The target is the bacterial two-component response regulator RegA, possibly just one domain of it.

Target sequence: MRIALIDDDEVFRETLARSLRRRNHEVIAADGEHSVEDCRAFHPDAILLDLKMPGHTGLSLIPRLKEAVPSAKIVMLTGYGSIATAMEAVKLGCADYLLKPADSDQIEAALEGRPKSTEVDVPTLDRVEWEHLQRILADCGNNISQAARLLGIDRRSLQRKLAKYPPAR

Starting binder, an 84-residue minibinder: SEDSWTPDDFYRWAYKLDDVLDEVRNAPESEKKRIFRKATRVQQKVFKILVRLALKYPVKELQRPLEIFFRQFAQVLELYAELQ

Predicted complex (target, then binder):
């Protein structure tokens, strides 16, 4: 596919570009200054937009990129873990968003619009709860009041849960 | 669907992330980078759930999820720096 990378980190940008080209993607790399014009000329299928750009925000580029290449999927990549910024990117029409650090497989999957997750066994909610209770209790030296505070439940609720566990599965 | 996610979904995946982070810490040095990549993939799920919850619920109802997320994010960043 045709991919545009917009990131002011030259080392990251070029390393990722080489990885994606090795995977048979056609890739351009831009540093934000001329990125909208470069994308208009290149007409990418997908755009990776890093929000870590001093002097301006990648958020301001999203409306301009959508106008320049309406058909392009925009994926945001951020290193700051800002929930508010991710919410705004969704409202501005980003197709997906990722938190740094992210590996090349995760980035490629997001750009292609494929779910690319490691198959991970998700334990039952009861099993997750029991394991978490035990970890928190151990960390607290079995102090029930402190463990309840860390778990965000009242002490009586924690005591009731402890009387019921462990779950069979 | 992402629109059906609840705080229980956040806690389920956050607990999984804690398990994988512990796995990184306890792993042989030769395995740490591979397992750390698994941790970053689980963190992506945790982050996506939290963002979707934040679009639906007031921040004050998400204080515990936010505290967990930032603690875990700090741990991921520390491990990332150590493994470079």
């Amino acid at each position: 596919m045709r991919i545009a990378l917009i990131d002011d980190d030259e080392v990251f940008r070029e390393t990722l570009a080489r990885s994606l080209r090795r995977r048979n993607h056609e890739v351009i790399a831009a540093d934000g200054e001329h990125s909208v014009e470069d994308c208009r000329a290149f007409h990418p299928d997908a755009i990776l937009l890093d929000l870590k750009m001093p002097g301006h925000t990648g958020l301001s580029l999203i409306p301009r990129l959508k106008e320049a290449v309406p058909s392009a999927k925009i994926v945001m990549l951020t290193g700051y873990g800002s929930i508010a910024t991710a919410m705004e990117a969704v409202k501005l029409g980003c197709a997906d968003y990722l938190l740094k650090p992210a590996d090349s497989d995760q980035i490629e999957a997001a750009l292609e619009g494929r779910p690319k997750s490691t198959e991970v066994d998700v334990p039952t909610l009861d099993r997750v709860e029991w394991e978490h209770l035990q970890r928190i209790l151990a960390d607290c030296g079995n102090n029930i009041s402190q463990a309840a505070r860390l778990l965000g439940i009242d002490r009586r609720s924690l005591q009731r849960k402890l009387a019921k566990y462990p779950p069979a599965r | 669907s992402e629109d059906s996610w609840t705080p229980d979904d956040f806690y389920r995946w956050a607990y999984k992330l804690d398990d994988v982070l512990d796995e990184v810490r306890n792993a042989p040095e030769s395995e740490k980078k591979r397992i750390f990549r698994k941790a970053t993939r689980v963190q992506q799920k945790v982050f996506k759930i939290l963002v979707r919850l934040a679009l639906k619920y007031p921040v004050k109802e998400l204080q515990r999820p936010l505290e967990i997320f930032f603690r875990q994010f700090a741990q991921v960043l520390e491990l990332y720096a150590e493994l470079q």

Nothing here comes from a binding experiment, and every structure and effect is a prediction.

Trial 1 makes the binder mutations D18N and V51L, and predicted affinity falls. D18, on helix 1, has no lasting contact with the target, while V51, on helix 2, nestles among the target's I83, A86, M87 and Y97. Leucine may be too long for that spot, but the mutant cannot be placed reliably, so neither mutation can be singled out.

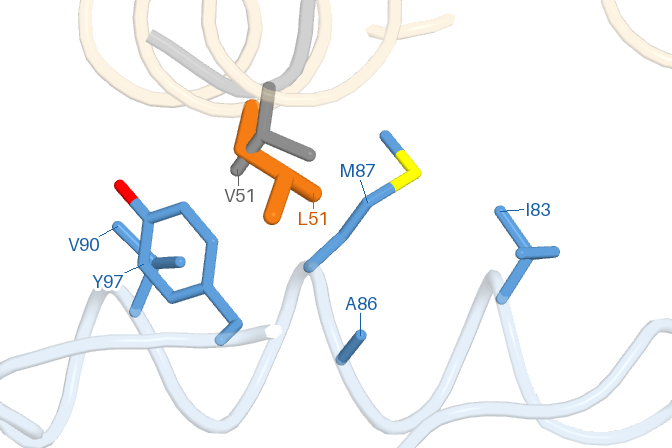
V51L beside target I83, A86, M87, V90 and Y97, with the old side chain in gray, the new one in orange and target residues in blue. Each close-up shows one of several predicted models, with close polar atoms joined by dashes; the text follows the consensus of the predictions, so the two can differ.

Trial 2 tries F69Q on helix 3, which lowers predicted affinity. The phenylalanine lies against the target's I83 and L99, whereas glutamine only grazes them and G81. Binder L66 picks up a contact with I83, but that apparently cannot make up for putting a polar amide where a ring covered hydrophobic surface.

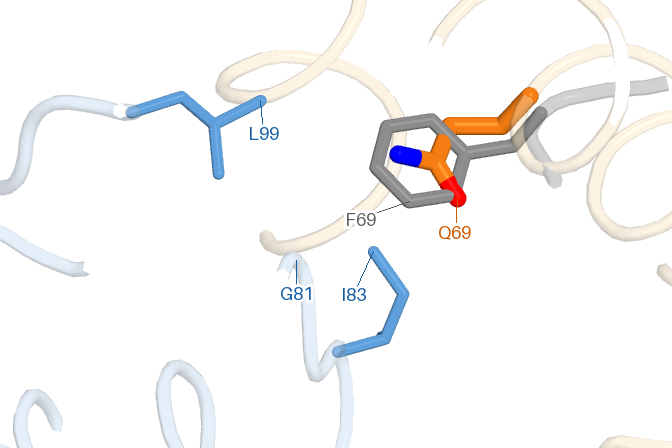
F69Q with target G81, I83 and L99.

In trial 3, F70Y, predicted affinity rises. F70, also on helix 3, only brushes the target's G81. Tyrosine keeps the ring and adds a hydroxyl, and the residue now hydrogen-bonds to the G81 backbone. An exposed loop backbone offers polar partners that phenylalanine cannot use, which probably explains the gain. This design becomes the incumbent.

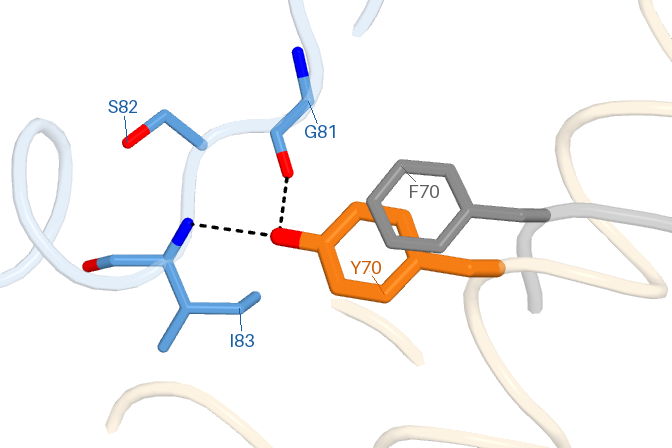
F70Y with target G81, S82 and I83.

Trial 4 combines D22E with V51L, and predicted affinity falls sharply. D22, on helix 1, forms a salt bridge with target R135 that the longer glutamate does not keep. L51 reaches target V90 but gives up I83, and the binder settles differently. Binder R41 loses its salt bridge to target D103, and binder K48 loses both its salt bridge to D96 and its backbone hydrogen bond to Y97. New contacts from binder Y70 and F73 do not compensate. The leucine may be displacing helix 2, though D22E could share the blame.

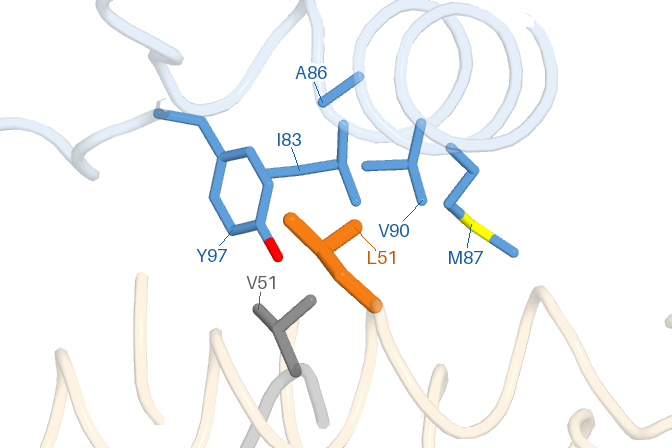
V51L among target I83, A86, M87, V90 and Y97.

Trial 5 brings D22E, F36Y and L50F together, and predicted affinity goes down. The salt bridge to target R135 disappears again. On helix 2, Y36 makes only glancing contact with target P101, where F36 sat firmly, and F50 meets I83 just as leucine did. The larger side chains find no new partners, but the cost cannot be divided among the mutations.

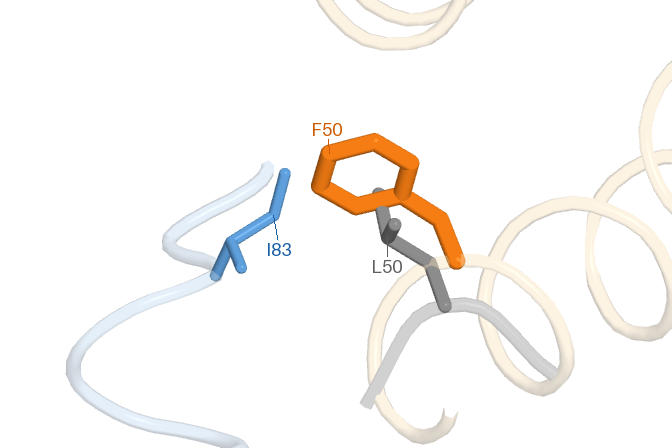
L50F next to target I83.

With K16F in trial 6, predicted affinity is essentially unchanged. The lysine on helix 1 rests against target V120, and the phenylalanine instead meets V122, P123 and V128. A ring suits these nonpolar neighbours, yet exchanging one patch for another brings no net benefit here, and the incumbent stays.

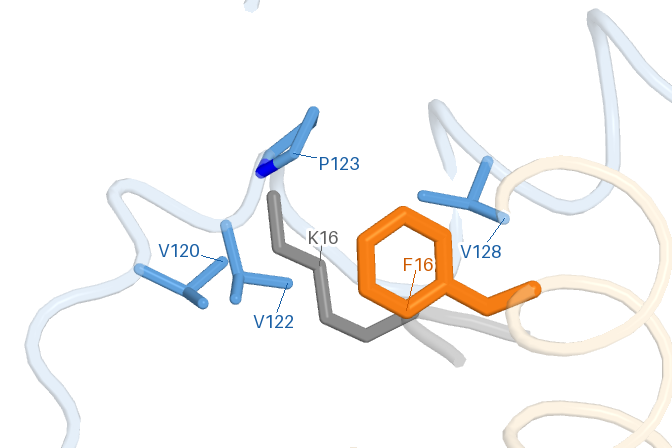
K16F with target V120, V122, P123 and V128.

Trial 7 pairs K38L with A54V on helix 2, and the result is a large fall in predicted affinity. K38 only skims target V120, and leucine has no persistent partner. V54 adds target I83 to the M87 contact that alanine makes, but the binder repositions, parting its W13 from target V122 and its F36 from P101. The branched valine may act as a wedge, although it is not tested alone.

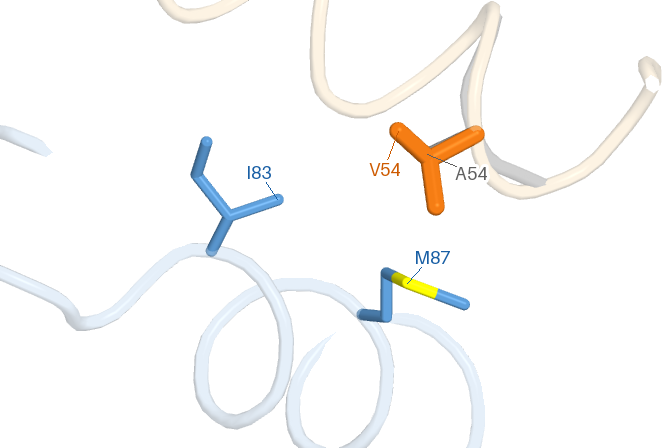
A54V with target I83 and M87, the old binder superimposed on the new pose.

Trial 8 introduces D8S and F73R, and predicted affinity rises sharply. On helix 1, serine gives up the aspartate's contact with target L125. On helix 3, F73 lies against the target's Y80, G81 and L99. Arginine keeps the L99 contact and hydrogen-bonds to the backbone of G79 and K100, plausibly because its long stem can cover the leucine while its guanidinium reaches backbone carbonyls.

The binder also moves: its Y70 trades the G81 hydrogen bond for contact with I83, its W13 leaves V122, and its V76 leaves P101. R73 looks the likelier source of the gain, but this trial does not separate the mutations. Both are carried forward.

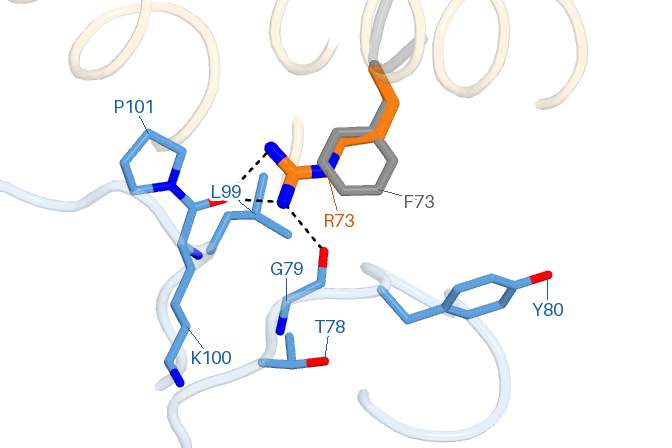
F73R with target T78, G79, Y80, L99, K100 and P101, the old binder overlaid on the new pose.

Trial 9 is V59P, which leaves predicted affinity about level. Neither residue engages the target from this position at the start of helix 3. Proline is often tolerated in a helix's first turn, which may be why it costs nothing evident, even though the binder sits somewhat differently. The incumbent is retained.

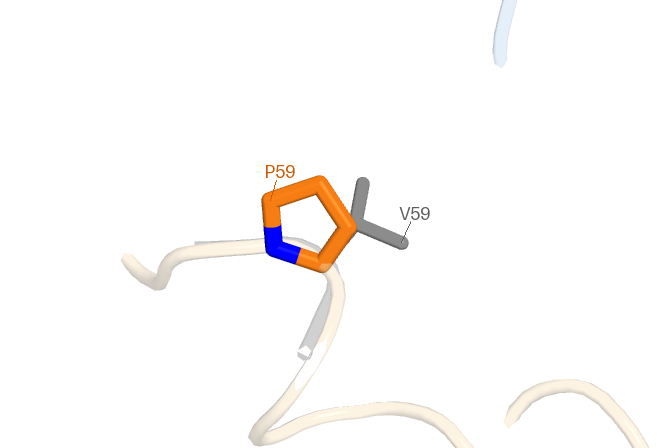
V59P with the old binder laid over the new pose and no target residue near enough to show.

Trial 10 applies R12K, K16F and V59P, and predicted affinity rises. In the incumbent, R12 on helix 1 sits near the like-charged target R127, and K16 no longer has a stable partner. Now K12 forms a salt bridge with target D126 and leans on E129, while F16 lies against V120, L125 and V128. As the binder adjusts, its W13 gains T118 and L125, and its Y15 gains H132. P59 still stays clear of the target.

K16F and V59P were each neutral alone, the former in an earlier background, so the gain may come from R12K or from the combination. All three join the incumbent.

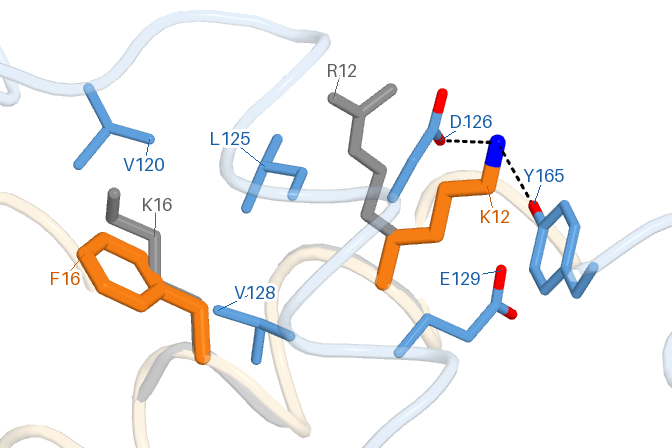
R12K and K16F with target V120, L125, D126, V128, E129 and Y165, the old binder superimposed on the new pose.

Trial 11 tests F36W, L50Y and R73K, and predicted affinity drops steeply. W36 and Y50 merely keep the existing contacts with target P101 and I83. In the incumbent, R73 bonds to the backbone of target G79, Y80 and K100. Lysine keeps G79 and adds S82, but loses Y80, K100 and the L99 contact. Binder Y70 also loses a backbone hydrogen bond to I83, and binder L66 leaves that residue. Positive charge alone seems a poor substitute for the broad guanidinium, though the bulkier rings may contribute to the fall.

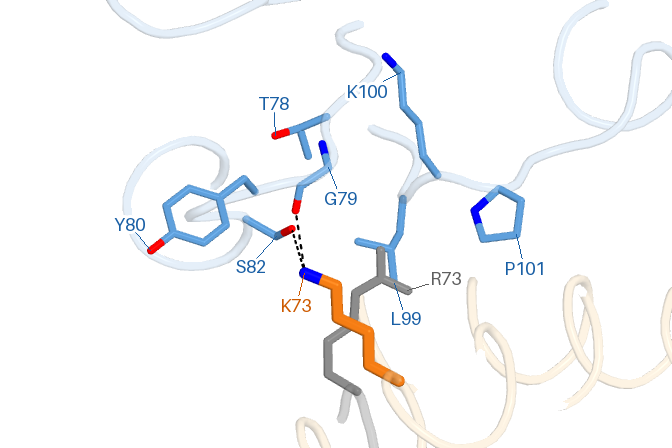
R73K with target T78, G79, Y80, S82, L99, K100 and P101.

R64Y, in trial 12, makes little difference to predicted affinity. The arginine on helix 3 hydrogen-bonds to the backbone of target L150 and touches G152, while tyrosine rests against L150 and L151. Binder Y11 gains a backbone hydrogen bond to L151, but binder K12 ends up near the like-charged target K161. These changes may roughly cancel, and the incumbent keeps R64.

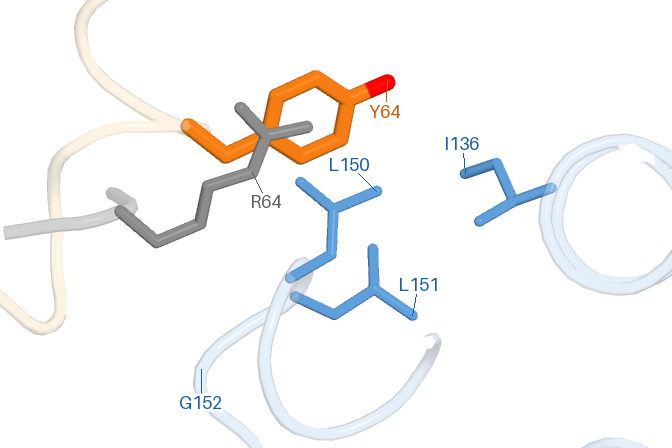
R64Y with target I136, L150, L151 and G152.

Trial 13 combines R52L and F69Y, and predicted affinity holds steady. Position 52, on helix 2, is marginal to the interface with either side chain. Y69 keeps target I83, loses L99 and hydrogen-bonds to the G81 backbone, while the contacts of helix 1 reshuffle. Set beside F69Q, this suggests that the ring is what matters at 69. Neither mutation is kept.

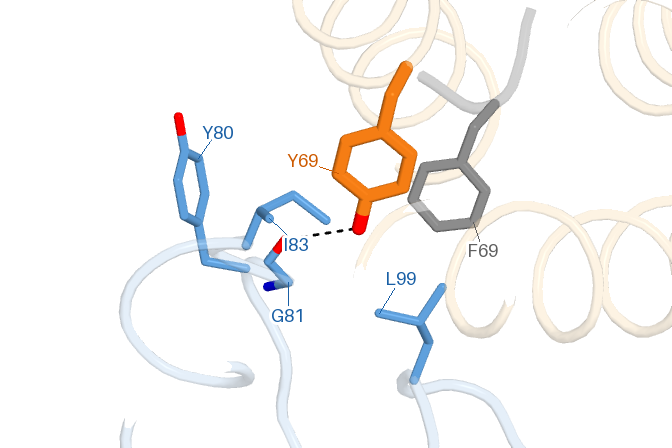
F69Y with target Y80, G81, I83 and L99.

Trial 14 makes R52K alone, with no real change in predicted affinity. Arginine lightly brushes target V90 and Y97, and lysine only Y97. Such slight contact probably explains why the position tolerates substitution. The incumbent stands.

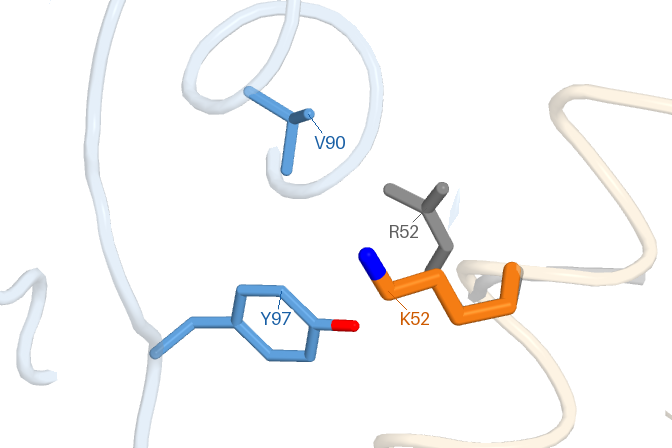
R52K near target V90 and Y97.

In trial 15, Q43H, Q44N and R73D together send predicted affinity far down. On helix 2, H43 still meets target L99, and N44 keeps the glutamine's contacts with L98 and L99, backbone hydrogen bond included, while adding a bond to Q106. D73, however, loses all the arginine's backbone bonds and scarcely reaches L99. A short carboxylate cannot donate hydrogen bonds to carbonyls, so R73D is the likeliest cause, though it is not isolated.

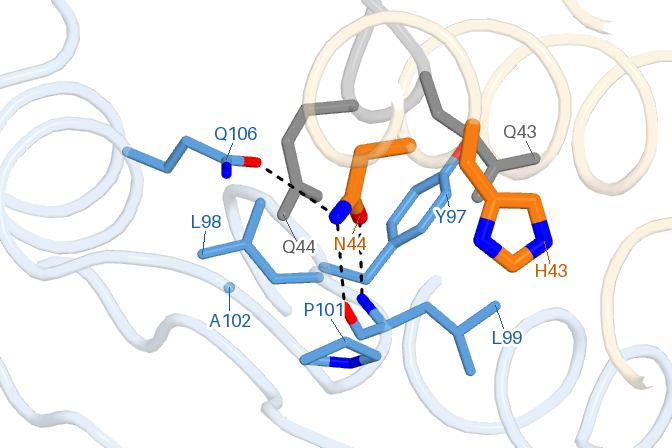
Q44N and Q43H with target Y97, L98, L99, P101, A102 and Q106.

Trial 16 restores three starting residues through K12R, F16K and Y70F, and predicted affinity falls a long way. R12 loses the salt bridge to target D126 and hovers near R127, and K16 abandons the hydrophobic patch. F70 gives up target S82, I83 and the backbone hydrogen bond. The binder shifts, and new salt bridges from its R37 to target D103 and D105 do not rescue it. The reverted residues appear to matter as a group, even with R73 present.

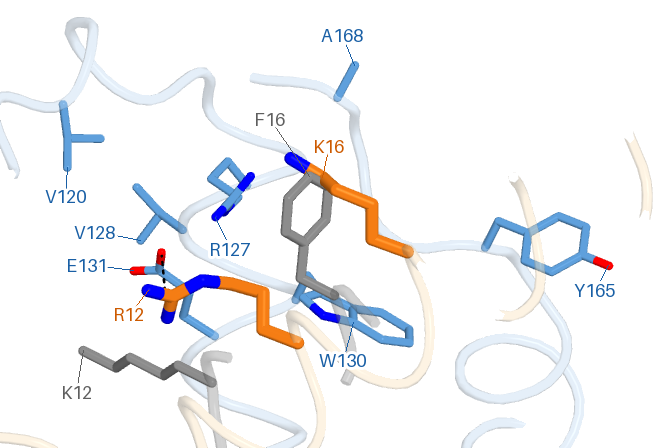
K12R and F16K with target V120, R127, V128, W130, E131, Y165 and A168.

The best design overall is the one from trial 10, carrying D8S, R12K, K16F, V59P, F70Y and F73R. Its interface is modelled with confidence, and its predicted affinity is far above that of the start.

Final sequence: SEDSWTPSDFYKWAYFLDDVLDEVRNAPESEKKRIFRKATRVQQKVFKILVRLALKYPPKELQRPLEIFYRQRAQVLELYAELQ

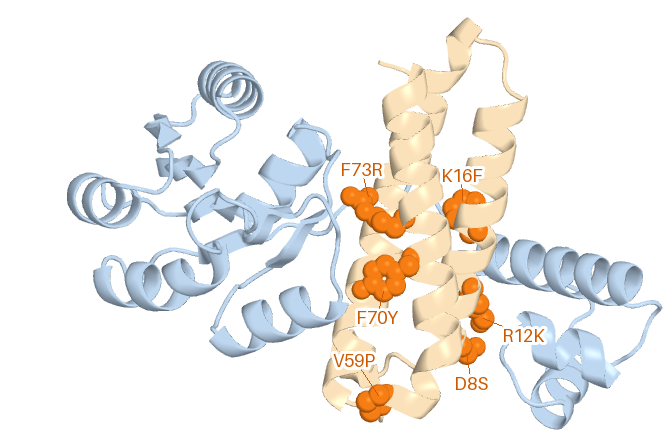
The whole final complex, with the target in pale blue, the binder in pale orange and the side chains that differ from the start as orange spheres.

The predictions favor a binder that covers the target's hydrophobic surface around I83, M87, Y97 and L99 with closely fitting nonpolar side chains: F47, L50, V51, A54 and L55 on helix 2, and a ring at 69. Beside them, binder F36 meets target P101, Q44 bonds to the L99 backbone, R41 pairs with D103 and D105, and K48 pairs with D96. For the exposed backbone around target G79 to I83 and K100, they favor hydrogen-bonding side chains with nonpolar bulk, namely tyrosine at binder position 70 and arginine at 73.

On helix 1, the preferred arrangement has lysine at 12 facing target D126, aromatic residues at 13 and 16 against V120 and L125, and an acid near R135, supplied by D19 in the final model. Binder positions 52, 59 and 64 look tolerant of the substitutions tried.

The predictions disfavor glutamine at 69. They also argue against lysine or aspartate at 73, glutamate at 22, and extra bulk at 36, 50, 51 or 54, with the caution that each of these was tried only alongside other mutations.